Designing a minibinder for a cyanobacterial DUF86 protein

The target is a DUF86 domain-containing protein from Cyanophyceae, and the sequence used may be a single domain of it.

Target sequence: MAFLIENYDELMALHRVVMEAKFSVEPNDPVIQGSPFVSTIANQVVEALIEMEVEKEGETSRLKWQEWRKLSPERREYQIIQAKLKSNTSWKTWNFDQQVKYVKDLASPLQVADELISNFLN

Starting binder, a helical design of 66 residues: SLTEEEAEAAYEEWSEIYQVVYKEAVETGDEDVVGIAYLIEAIMADVSNGEDVNEDDAAIVYEHLQ

The site on the target spans two stretches of loop and helix. One runs from Asn28 to Phe37, and the other from Lys84 to Asp105, taking in Trp94, Gln98 and Tyr102. Nothing here is measured: every structure and every outcome is a computed prediction. Each candidate adds one mutation to the best design so far, initially the starting binder, and is compared with it.

Problem: Is the candidate with Y38H, in the binder's second helix, predicted to be better, worse or tied?

Solution: Far worse. Binder Tyr38 lies against the target's Gly34, Pro36, Trp94, Tyr102 and Asp105, and hydrogen bonds to Lys101, Asp105 and the Tyr102 backbone. Histidine touches Val31, Gly34, Ser35 and Tyr102 and makes none of those bonds. Its polar ring may sit poorly here, though lost contacts alone need not explain the drop.

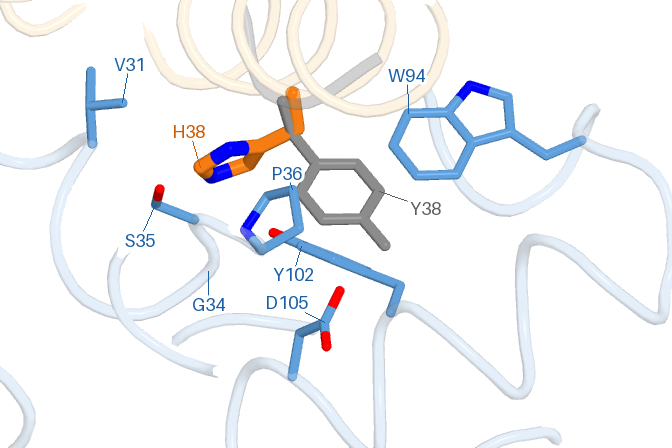
Y38H with target Val31, Gly34, Ser35, Pro36, Trp94, Tyr102 and Asp105; in close-ups the old side chain is gray, the new one orange and the target's residues blue. Throughout, dashed lines are the polar contacts of just the one model drawn; the description keeps to bonds found in a majority of the models.

Problem: Would A25T, in the first helix, make predicted binding weaker or stronger?

Solution: Probably neither; the two are roughly equal. Binder Ala25 only grazes the target's Pro30 and Val31, and threonine only grazes Val31. This peripheral position seems to accept a slightly larger side chain without profiting from it.

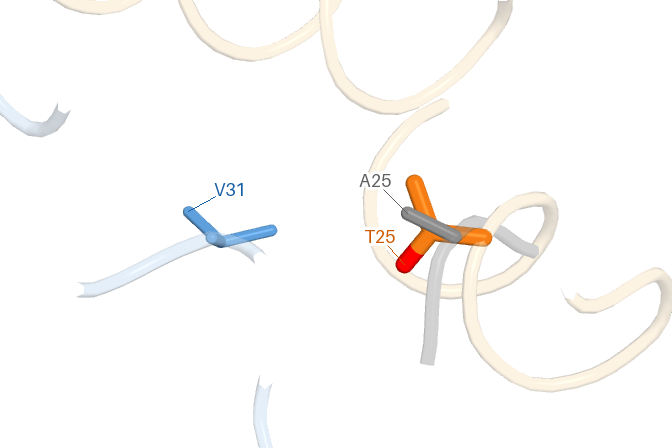
A25T beside target Val31.

Problem: With D57F, in the third helix, is the binder expected to hold the target more tightly?

Solution: No, less tightly. Binder Asp57 hydrogen bonds to the target's Gln98. Phenylalanine rests against Gln98 and Trp94 but cannot form that bond, and the neighboring bond from binder Asp56 to target Asn95 also disappears. Added nonpolar contact apparently does not repay the polar pairing lost.

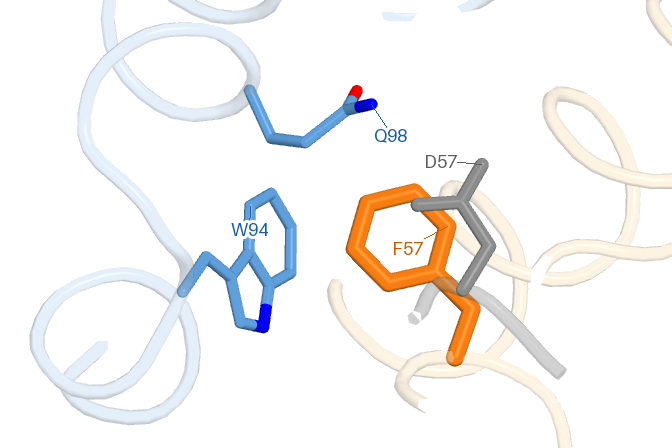
D57F with target Trp94 and Gln98.

Problem: Is the design predicted to be a worse binder after Y38S, in the second helix?

Solution: No, it is modelled to bind about the same. Serine gives up most of the tyrosine's contacts but still touches the target's Tyr102 and hydrogen bonds to the Gly34 backbone. Binder Glu31 and Asp32 also gain bonds to target Asn88 and Thr89, which may compensate. A large ring thus looks dispensable, and the histidine result is hard to blame on smaller size.

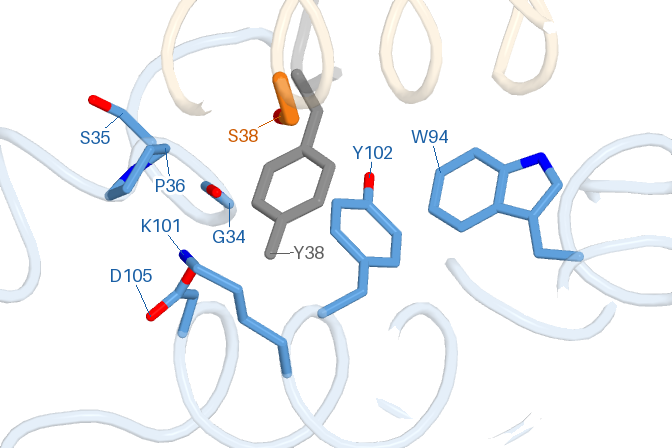
Y38S among target Gly34, Ser35, Pro36, Trp94, Lys101, Tyr102 and Asp105.

Problem: How does the prediction rate Y22L, in the first helix: better, worse or a tie?

Solution: Worse. Binder Tyr22 covers the target's Asp29 and Val31 and hydrogen bonds to Asp29. Leucine keeps only the Val31 contact. A tyrosine offers both a nonpolar face and a hydroxyl, which probably suits a loop where an acid lies close to a valine.

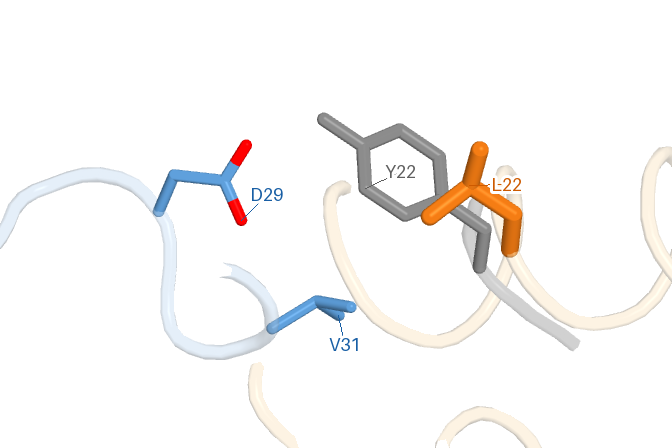
Y22L with target Asp29 and Val31.

Problem: Should we expect weaker or stronger binding from D32Y, in the second helix?

Solution: Roughly equal binding is expected. Binder Asp32 touches the target's Ser90 and hydrogen bonds to the backbone of Thr89 and Ser90. Tyrosine keeps the Ser90 contact without the bonds. They may be worth little at this spot, or the ring's contact may make up for them.

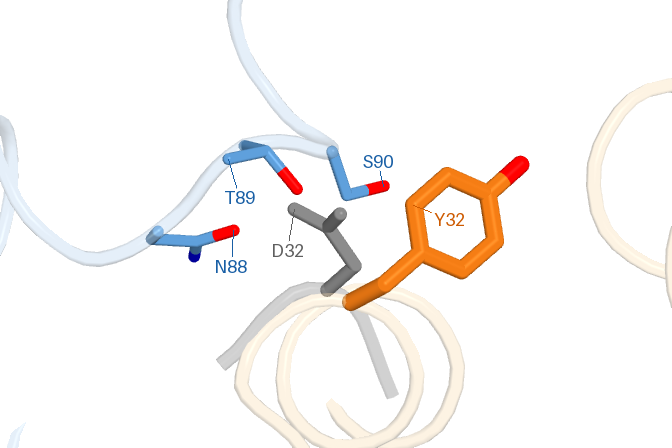
D32Y near target Asn88, Thr89 and Ser90.

Problem: Does A25R, in the first helix, tighten the modelled binding?

Solution: No, it loosens it. Arginine makes real contact with the target's Pro30, which alanine hardly reaches. However, binder Glu31 loses its salt bridge to target Lys84, and binder Asp32 its bond to the Ser90 backbone. Since threonine is tolerated, the likely trouble is a long, positive side chain disturbing the surrounding fit.

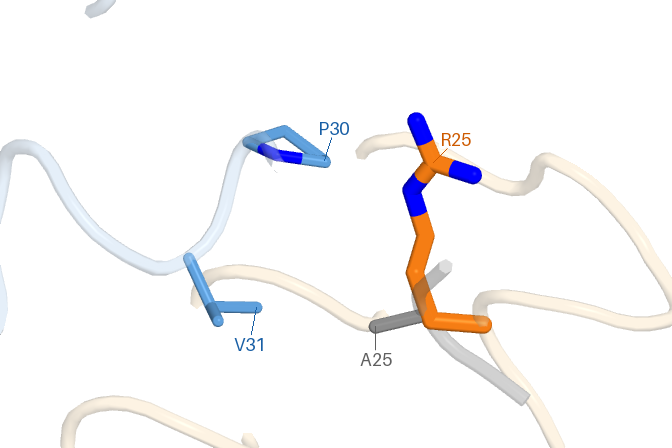
A25R with target Pro30 and Val31.

Problem: Does A37P, in the second helix, leave a worse binder in the prediction?

Solution: Yes, it is predicted to bind worse. Alanine and proline both touch the target's Val31, but proline lacks the backbone amide hydrogen that a helix relies on and may distort it. In keeping with that, binder Glu31 leaves target Lys84 and Asn88 and forms backbone bonds with Thr89.

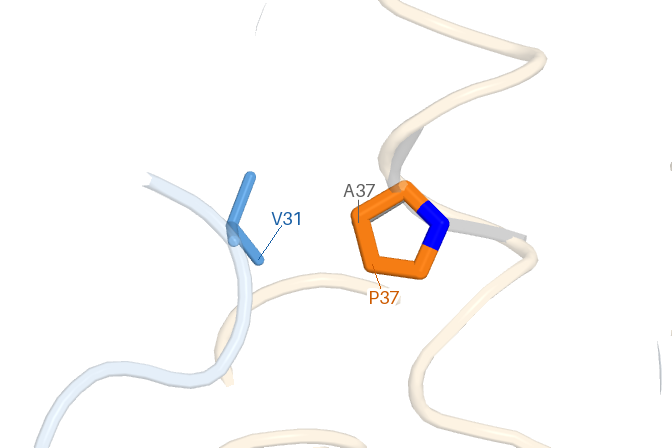
A37P against target Val31.

Problem: Better, worse or tied: what is computed for D57N, in the third helix?

Solution: Better. Asparagine keeps the aspartate's hydrogen bond to the target's Gln98 and also settles against that residue. Phenylalanine removes the charge too and fares worse, so the advantage plausibly lies in a neutral side chain that can still hydrogen bond. D57N is carried forward, and this candidate becomes the best design so far.

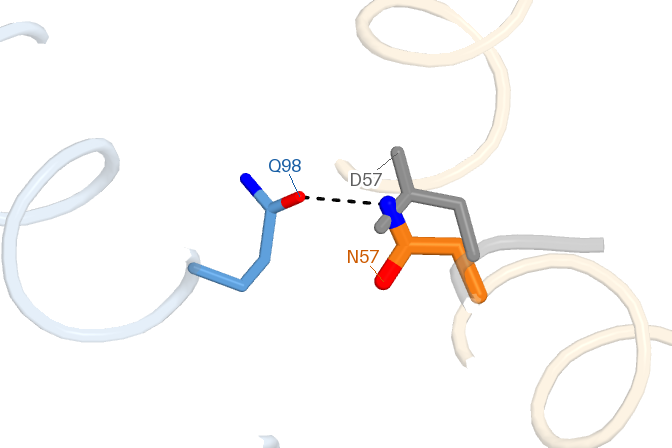
D57N with target Gln98.

Problem: On the D57N design, would Y38I in the second helix weaken or strengthen predicted binding?

Solution: Most likely neither. Binder Tyr38 here hydrogen bonds to the target's Gln98, Asp105 and Tyr102 backbone. Isoleucine loses these bonds but stays against Gly34, Trp94 and Tyr102, while binder Tyr18 and Glu41 gain contacts with target Phe37. As with serine, adjustments elsewhere may offset the loss. Why histidine alone does so badly is not clear from the contacts.

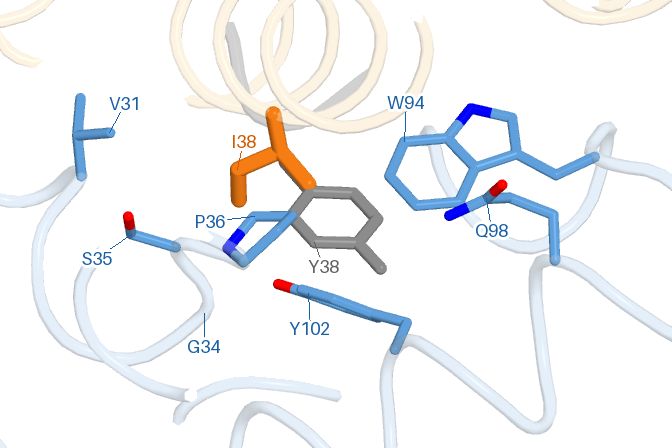
Y38I among target Val31, Gly34, Ser35, Pro36, Trp94, Gln98 and Tyr102.

Problem: Is the candidate with V34Y, in the second helix, modelled to bind more tightly than the best design so far?

Solution: No, far less tightly. Valine and tyrosine both lie against the target's Pro30 and Val31, so the ring gains no new partner. Meanwhile binder Ala37 loses touch with target Val31, and binder Tyr38 loses its bond to the Tyr102 backbone. The ring is probably too bulky and pushes its neighbors off the surface.

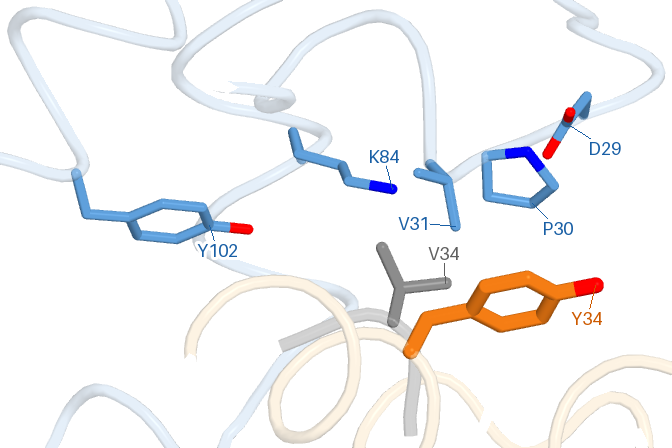
V34Y with target Asp29, Pro30, Val31, Lys84 and Tyr102.

Problem: Is the binder expected to be worse after D56Y, in the third helix?

Solution: Yes, it is expected to bind worse. Binder Asp56 hydrogen bonds to the target's Asn95, whereas tyrosine only brushes it. No other contact changes, which points to that bond as the cost. As at position 57, the target's amide seems to prefer a short polar partner.

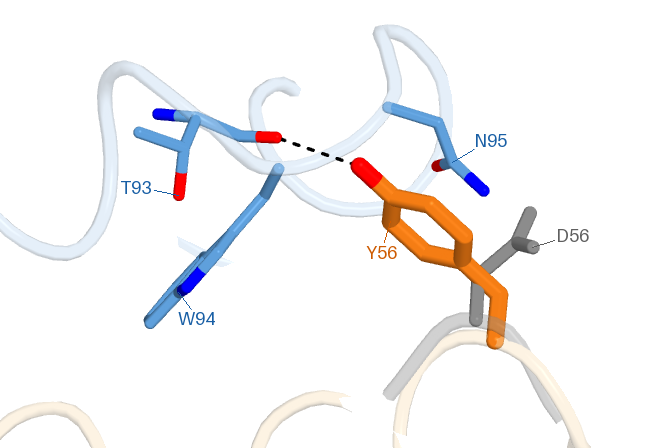
D56Y near target Thr93, Trp94 and Asn95.

Problem: With D57N in place, does Y22L in the first helix come out better, worse or tied in the prediction?

Solution: Far worse. Leucine again keeps the target's Val31 and loses both the contact and the hydrogen bond with Asp29. Binder Asp32 also lets go of the target backbone at Thr89 and Ser90. A drop on both backgrounds suggests that Tyr22 anchors the binder to the Asp29 loop.

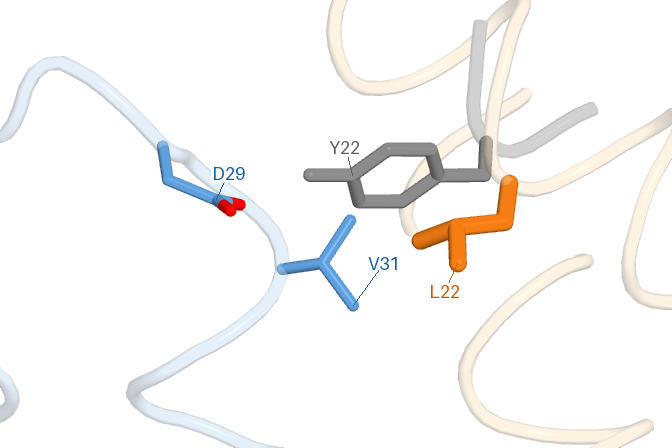
Y22L on the D57N design, with target Asp29 and Val31.

Problem: Would G35L, in the second helix, give weaker or stronger computed binding?

Solution: Probably neither. Binder Gly35 scarcely reaches the target, while leucine nestles against its Ser90, Trp91, Trp94 and Tyr102. Binder Asp32 trades its bonds to the target backbone for others with Asn88 and Ser90. Filling an aromatic hollow looks attractive, but the rearrangement may cancel the gain.

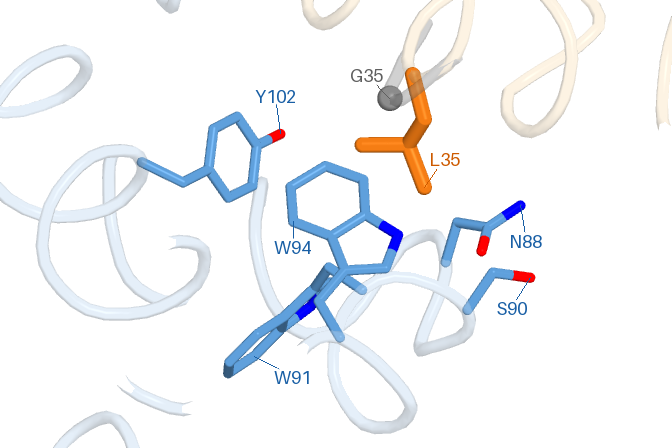
G35L with target Asn88, Ser90, Trp91, Trp94 and Tyr102.

Problem: Does the candidate with A42V, in the second helix, bind more tightly in the model?

Solution: Yes, it is predicted to bind more tightly. Binder Ala42 falls just short of solid contact with the target's Pro36 and Gln98. Valine presses on Pro36 and Lys101 without altering other contacts. Its extra methyl groups probably fill a small gap between the proline ring and the lysine's hydrocarbon stem. A42V joins D57N in the best design so far.

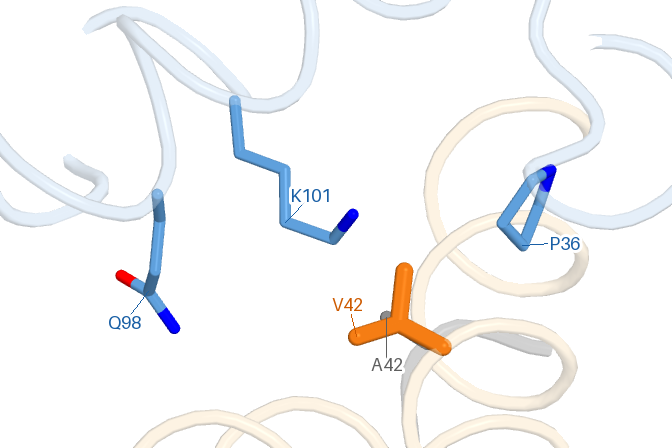
A42V with target Pro36, Gln98 and Lys101.

Problem: Is the design a worse binder, by prediction, after E31Q in the second helix?

Solution: No, it is modelled to bind about the same. Glutamine replaces binder Glu31's salt bridge to the target's Lys84 with a hydrogen bond. It keeps the contacts with Lys84, Ser87 and Asn88, along with the backbone bond to Asn88. A polar partner for the lysine seems sufficient, charged or not. The design keeps Glu31.

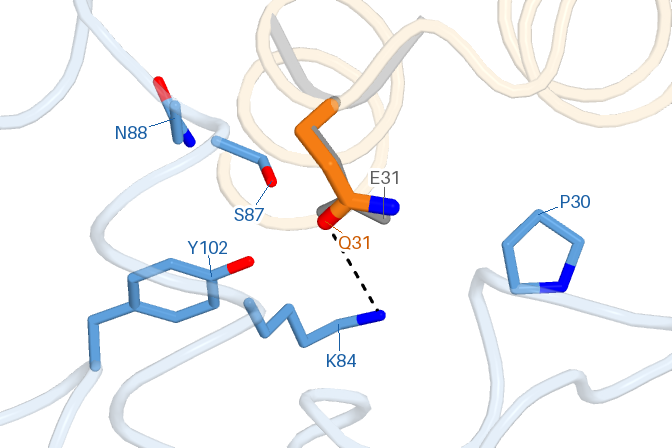
E31Q with target Pro30, Lys84, Ser87, Asn88 and Tyr102.

The best design overall is A42V+D57N, which is predicted to bind better than the starting binder and has a confidently modelled interface.

Final sequence: SLTEEEAEAAYEEWSEIYQVVYKEAVETGDEDVVGIAYLIEVIMADVSNGEDVNEDNAAIVYEHLQ

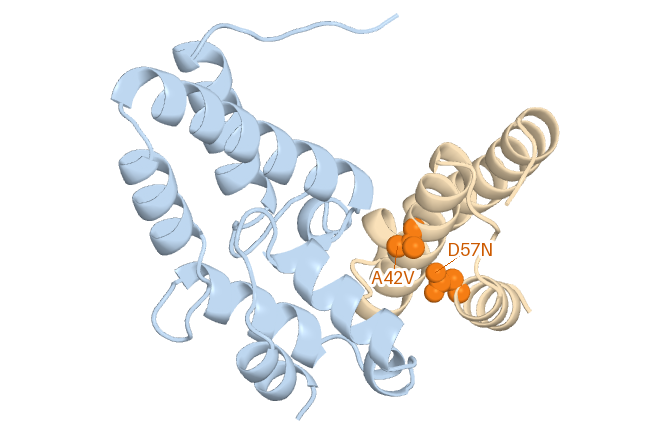
The whole final complex, with the target in pale blue, the binder in pale orange and the side chains that differ from the start as orange spheres.

What does this target want from a binder? At its Asp29 to Val31 loop, the predictions favor a tyrosine at binder position 22, which can both pack and hydrogen bond, with a compact valine at 34 and alanine at 37. They favor valine at 42 against the target's Pro36 and Lys101. For the target's Asn95 and Gln98, they favor short polar partners, Asp56 and the neutral Asn57.

Other binder positions are more forgiving in the models. Position 31 takes glutamate or glutamine, 32 aspartate or tyrosine, 35 glycine or leucine, and 38 tyrosine, serine or isoleucine. Binder Leu39 and Ile60 rest on target Trp94, and binder Glu41, Met44 and Ala45 on target Phe37, but their preferences are untested.

The predictions argue most strongly against histidine at 38, tyrosine at 34 and leucine at 22, and also against arginine at 25, proline at 37 and aromatic rings at 56 or 57. They favor small changes that add contact while leaving the existing hydrogen bonds in place.